Student: A tryptophan on a helix of our target, a polyketide cyclase, is ringed by side chains from a 65-residue minibinder.

The target sequence is: MIEMEREVTTAVAPDRVFDYLSDFTTTEQWEPATVRTVRISGDGGVGTRYANTSRFAGRTSDLEYEVLGVTPGRSIQLRGHNDSLIAHDIITVTPCEGGSKVTYRIEFAFQGWLRWAEPILRIPVGSLMDNGVRGLQRELAKL

The starting binder is: SRLVREFVFFLKFFKANVSDELFVQVASNMENDPGSREFLREFEREYPEVYEEFMREVARRRAAQ

The predicted pose of the binder on its target:
Amino acid sequence: MIEMEREVTTAVAPDRVFDYLSDFTTTEQWEPATVRTVRISGDGGVGTRYANTSRFAGRTSDLEYEVLGVTPGRSIQLRGHNDSLIAHDIITVTPCEGGSKVTYRIEFAFQGWLRWAEPILRIPVGSLMDNGVRGLQRELAKL
Amino acid sequence: SRLVREFVFFLKFFKANVSDELFVQVASNMENDPGSREFLREFEREYPEVYEEFMREVARRRAAQ
């Protein structure tokens, strides 16, 4: 399993940051790898589902995400899946001096023989996370 | 099988384009995965020459480290 975590700080208030990030369709704005993220069902709470299309490792892949847990104003956890990957995204917003800290954690469980290729797959996963951090910093500054 | 065919295709790219260390790590992950036994039997059965070359290449790259 590949586990990675990144932090982003912003001057924006925690409640505004959480309201933005708890809507997973905003990945179209801040995550450069995202081609499309559409809410299929739900109101943003537990059980909300999204259809995601993303570029990864030179290919396009589709995942379905479901919201597994929400602590209002603080954290949201999603599970994404397709035939090749089970992904968990854990987004936490913490008040800090002058604004907010966002902690974005991912846990990617690649399926089948892709499990053996994790040492190689860490490279594009790291790029996805680093590009995402830069995009998030940019988009949060506009709030 | 489709999974074996996909791995063989990936292996051609992989062999040519990754460091010896990464190649050996992938091979070790495969060997240490209990679920790989049936996959390896299918691989050897369906692509015997590719299988033998892969095993030689793993051994060669391990010896070089």

How do they meet?

Tutor: All the structures and outcomes we discuss are computed predictions, and none is an experimental measurement. That tryptophan is the target's W116. Binder residues F7, V26, N29, M30, D33, S36 and F39 surround it, with hydrogen bonds from N29 and D33. The binder's F7, F10 and F39 meet another target tryptophan, W113. Elsewhere, binder F14, V18 and V26 cover target I120, binder L22 and Q25 rest on target P119, and binder D33 forms a salt bridge with target R115.

Student: Each step is compared with the best design so far, the parent. What does S36G do in the binder's third helix?

Tutor: It ranks higher and becomes the parent. Serine lies against target W116, whereas glycine only grazes it. Binder V26 moves its contact from target W116 to A117, and binder D33 loses its salt bridge and its packing on W116. These changes, mostly losses, don't explain the gain.

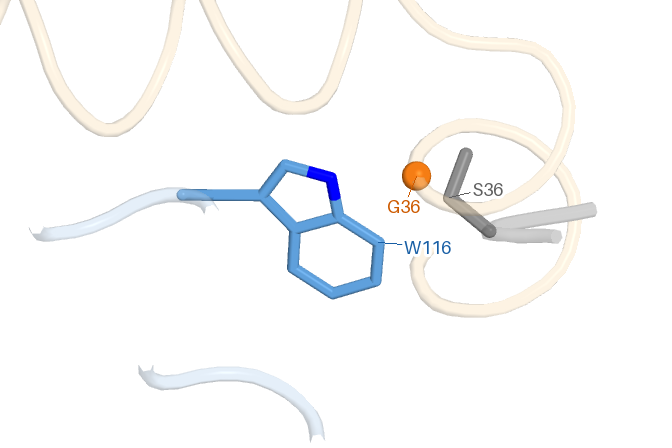
S36G beside target W116, with the old side chain gray, the new one orange and target residues blue. Here and below, any dashes link polar atoms that lie close in one sampled model; a bond that most other predictions lack is treated as absent in the text.

Student: What about F7H in the first helix with F39I in the third?

Tutor: The pair scores far below the parent. Both phenylalanines lie against target W113, F39 also meets W116, and the variant has no reliable placement. Histidine is more polar and isoleucine has no ring, so either could spoil the aromatic packing.

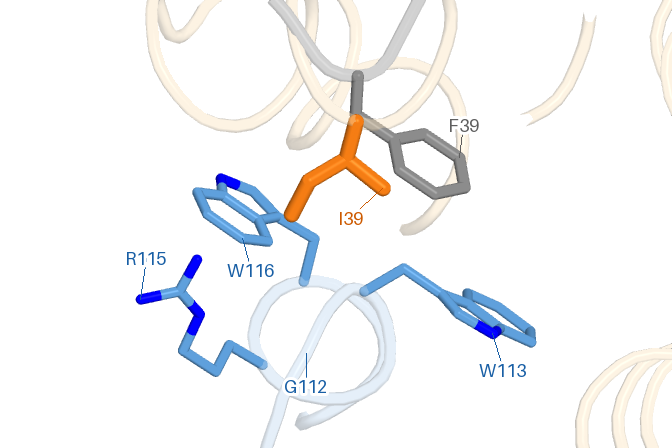
F39I with target G112, W113, R115 and W116.

Student: How does L22Y fare in the second helix?

Tutor: It is predicted to bind far worse. Leucine rests on target P119, but with tyrosine no convincing complex emerges. Perhaps the longer, rigid side chain does not fit beside the proline.

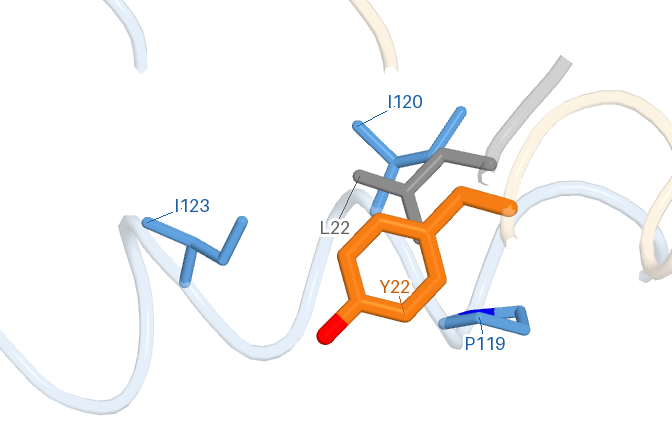
L22Y with target P119, I120 and I123.

Student: Suppose the loop replacement V18Y comes with G36Y.

Tutor: Predicted affinity decreases sharply. In the parent, valine touches target I120 and glycine sits just beside W116. The variant's position is uncertain. A bulky ring could crowd either spot, and this step cannot separate them.

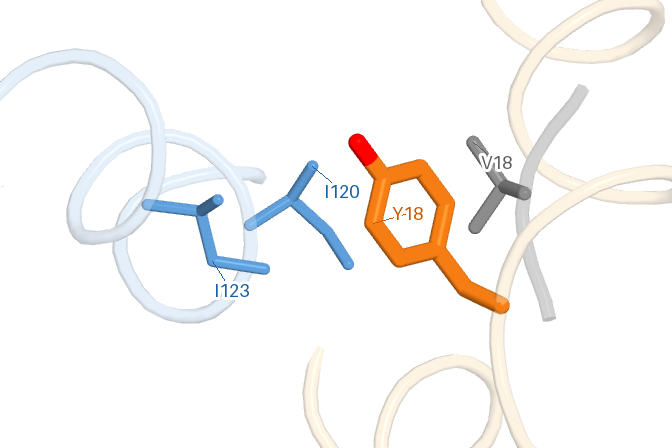
V18Y with target I120 and I123.

Student: And F10L in the first helix with N29W in the second?

Tutor: That variant ranks far lower. Binder F10 ordinarily lies against target R59 and W113, while N29 hydrogen-bonds to the backbone of W116. Losing the ring or the small amide could matter, but there is no trustworthy pose to inspect.

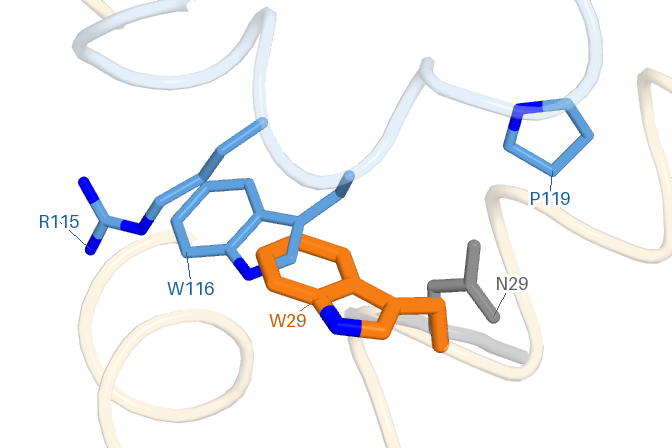
N29W, laid onto the earlier design's pose, with target R115, W116 and P119.

Student: What does F39I do alone?

Tutor: It is expected to be a much weaker binder. Phenylalanine spans target W113 and W116, and with isoleucine the binder cannot be placed confidently. This replacement is damaging even without F7H, probably because a short, branched chain cannot stand in for a broad ring.

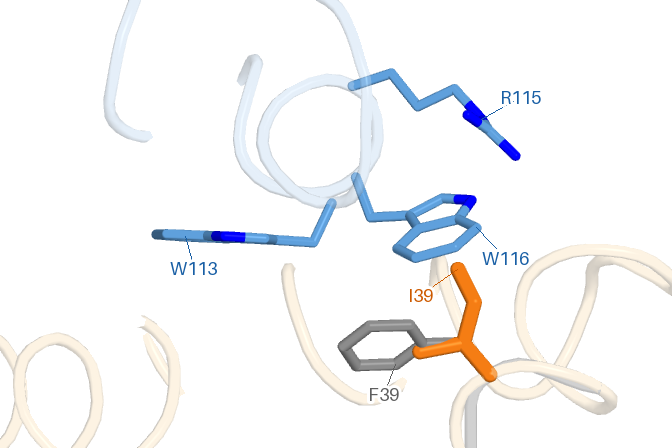
F39I, laid onto the earlier design's pose, with target W113, R115 and W116.

Student: What happens with L3P in the first helix and G35D in the third?

Tutor: Predicted affinity increases, and both join S36G in the parent. Leucine's contact with target G112 gives way to proline's faint touch on W113. Where glycine scarcely reaches the target, aspartate forms a salt bridge with R115, and binder D33 regains its packing on W116. The charge pair is a plausible cause, though neither replacement is isolated.

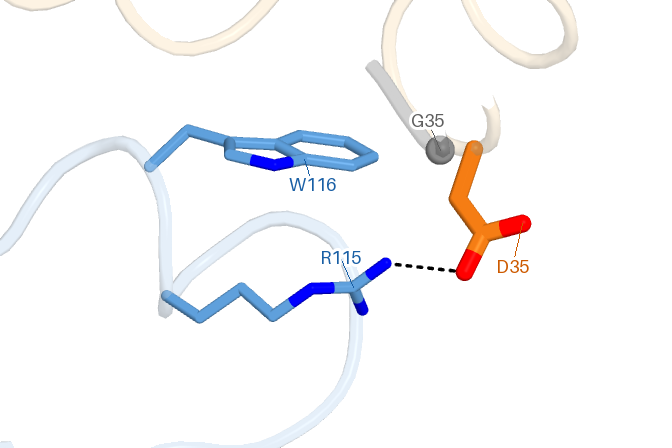
G35D with target R115 and W116.

Student: How does F39N compare with this parent?

Tutor: It scores far below it. Asparagine still touches target W113 and hydrogen-bonds to W116, but the binder shifts. Its P3 and V4 settle against W113 and its F9 against R59, while F10 loses both those partners and F14 leaves W113. The hydrogen bond seems a poor trade for the aromatic packing.

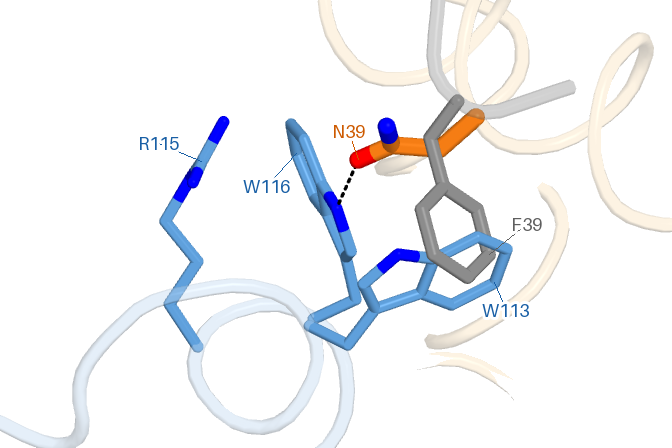
F39N with target W113, R115 and W116.

Student: What about F7V together with M30G, in the second helix?

Tutor: This variant is predicted to bind much worse. The parent's F7 contacts target W113 and its M30 contacts W116, and no dependable arrangement is found without them. Both replacements remove nonpolar surface, and glycine may also loosen the helix, but their shares are unknown.

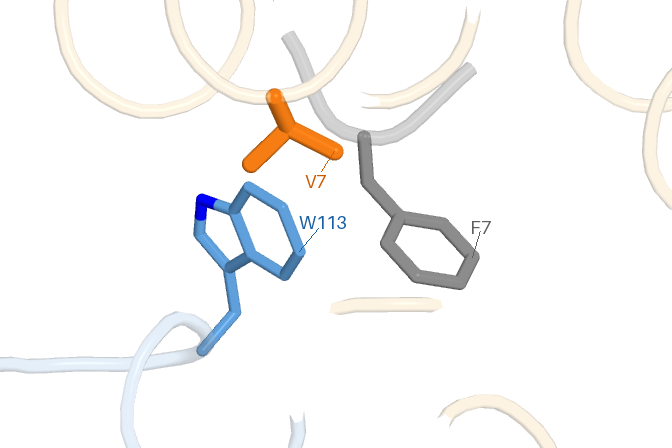
F7V with target W113.

Student: And F39R?

Tutor: It ranks far lower, with no well-defined complex. Arginine can stack on tryptophan in other settings, but here a flexible, charged chain apparently cannot replace the ring that meets target W113 and W116.

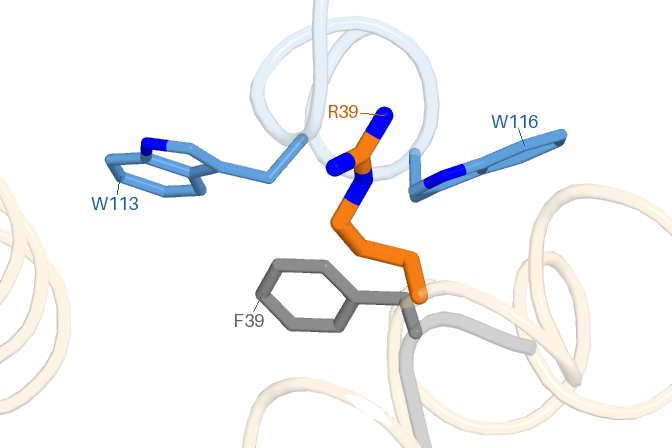
F39R with target W113 and W116.

Student: What if P3L restores the starting leucine, alongside F10L?

Tutor: Predicted affinity decreases greatly. Binder position 3 only brushes target W113 with either residue. At position 10, leucine keeps W113 but loses target R59. That points toward F10L, since an aromatic face suits arginine, although removing the proline may contribute.

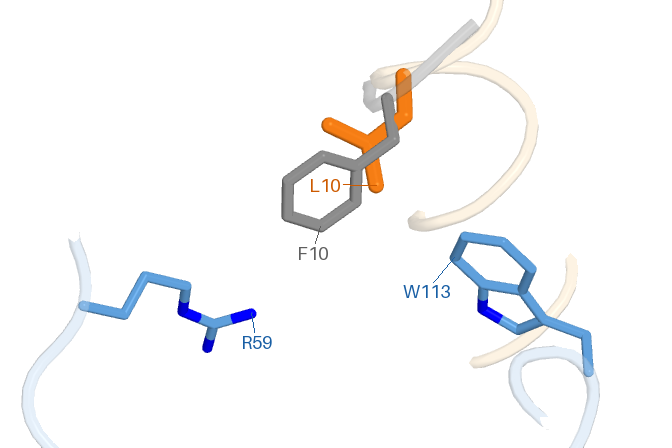
F10L with target R59 and W113.

Student: How does Q25F do in the second helix?

Tutor: It scores far below the parent. Glutamine lies against target P119, and the phenylalanine variant has no credible pose. As with L22Y, I suspect an aromatic ring fits poorly by this proline.

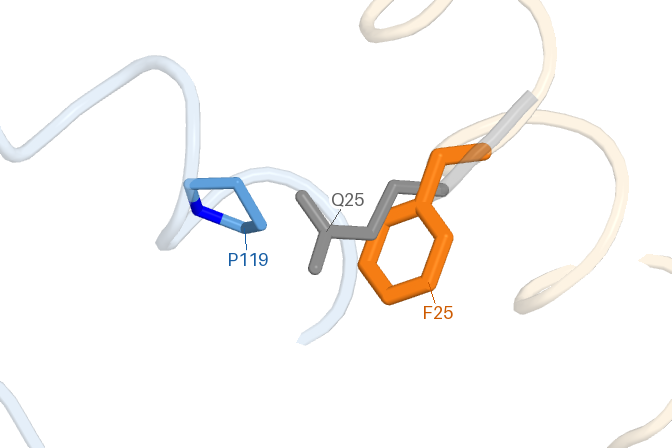
Q25F with target P119.

Student: What comes of D33N, in the loop before the third helix?

Tutor: It is expected to be a weaker binder. Aspartate packs against target W116 and hydrogen-bonds to it, whereas asparagine hardly reaches it, although binder V26 gains contact there. The two are similar in size, so the charged carboxylate may be the better hydrogen-bond acceptor here.

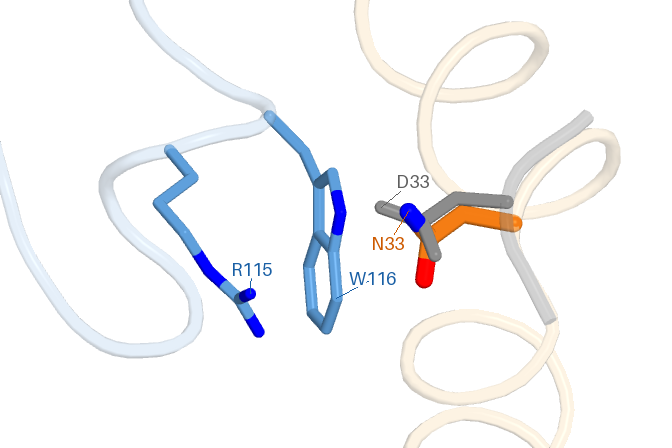
D33N with target R115 and W116.

Student: And F7V combined with N29F?

Tutor: Together they rank far lower. Valine removes a ring from beside target W113, and phenylalanine's side chain cannot make asparagine's hydrogen bond to the W116 backbone. The new geometry is unresolved, and either loss could be responsible.

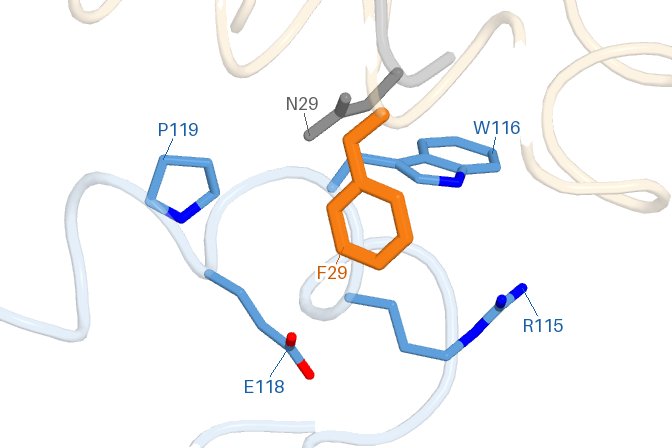
N29F with target R115, W116, E118 and P119.

Student: What does F10Q do?

Tutor: It is predicted to bind far worse. Glutamine touches target W113 and hydrogen-bonds to it, but gives up R59. Binder L22 gains target I120 and binder M30 gains W113, while D33 stops packing against W116. This single replacement suggests that position 10 needs a ring reaching both R59 and W113.

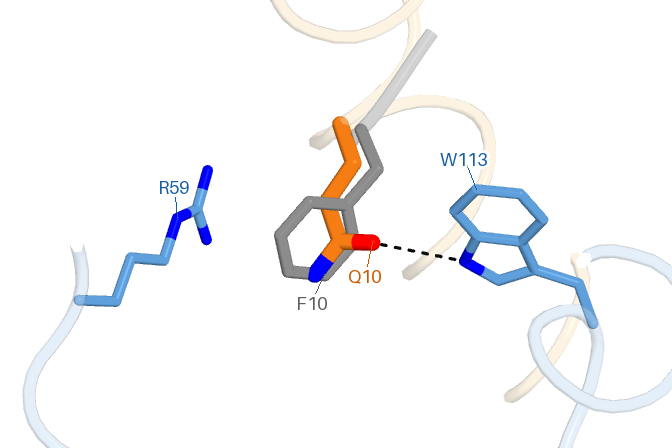
F10Q, with the old binder laid onto the new pose, beside target R59 and W113.

Student: How about F39L?

Tutor: Predicted affinity decreases steeply. Leucine holds target W113 but misses W116, while binder F10 loses R59 and F14 loses W113. Being nonpolar seems insufficient: none of the alternatives tried at position 39 reproduces phenylalanine's packing against both tryptophans.

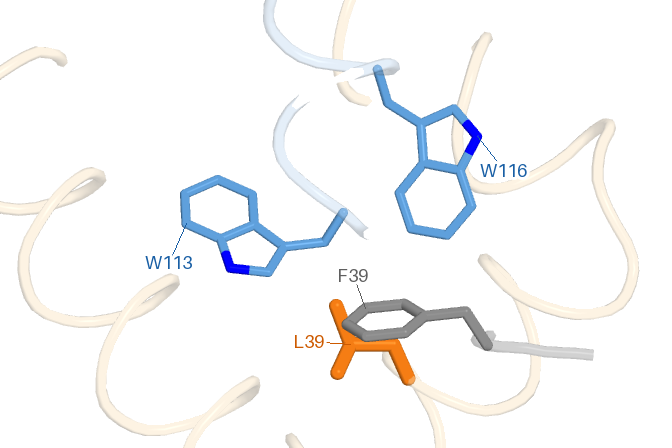
F39L with target W113 and W116.

Student: What is the effect of V26M in the second helix?

Tutor: It scores above the parent and is carried forward. Methionine touches target A117 and I120, just as valine does, so the contacts alone don't explain the gain. Its longer, flexible chain may fill the space better, and it generally suits a helix better than valine.

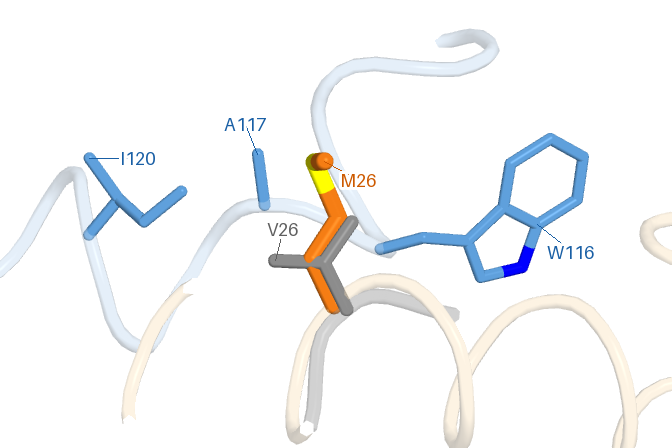
V26M with target W116, A117 and I120.

Student: And V18Y by itself?

Tutor: It ranks lower. Tyrosine keeps target I120 and adds I123. Binder F10 gains target A117 and I120, and binder F13 gains G58, but F10 leaves R59 and F14 leaves W113. The added contacts apparently don't repay that rearrangement of the first helix.

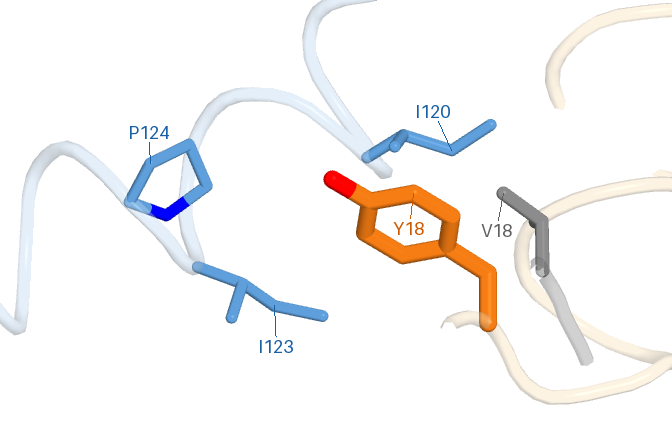
V18Y with target I120, I123 and P124.

Student: Which design ranks highest overall?

Tutor: The one carrying L3P, V26M, G35D and S36G. It is predicted to bind far better than the start, and its interface is modelled with confidence.

Its sequence is: SRPVREFVFFLKFFKANVSDELFVQMASNMENDPDGREFLREFEREYPEVYEEFMREVARRRAAQ

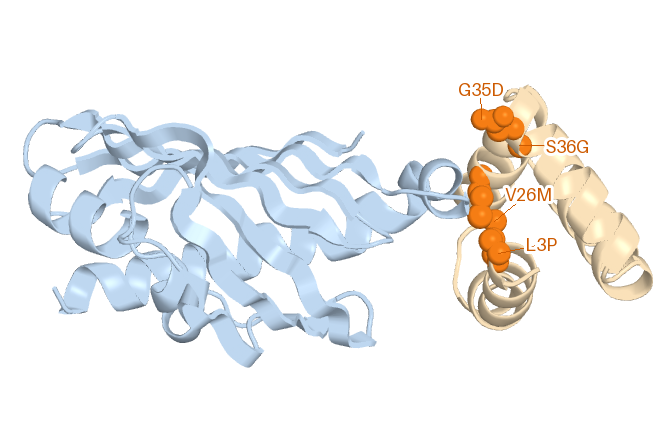
The whole final complex, with the target pale blue, the binder pale orange and side chains that differ from the start as orange spheres.

Student: So what does this target want from a binder?

Tutor: The predictions favor aromatic cover for its tryptophans. The clearest cases are binder F39, spanning target W113 and W116, and binder F10, spanning R59 and W113. Binder F7 and F14 also meet W113, though F7 changes only in pairs and F14 is never varied.

Around target W116 and R115, they favor compact polar groups: binder N29 for the W116 backbone, and aspartates at 33 and 35, both paired with R115 in the final model. Binder M30 adds nonpolar contact, and glycine is preferred to serine at 36. The evidence for N29, M30 and D35, as for P3, comes from paired replacements.

Over target A117 and I120, aliphatic side chains fare best, with methionine at binder position 26 and valine at 18. Beside target P119, keep binder L22 and Q25. The predictions argue against the aromatic replacements tried at 18, 22 and 25, against neutralizing D33, and against giving up the rings at 10 or 39, even for a new hydrogen bond.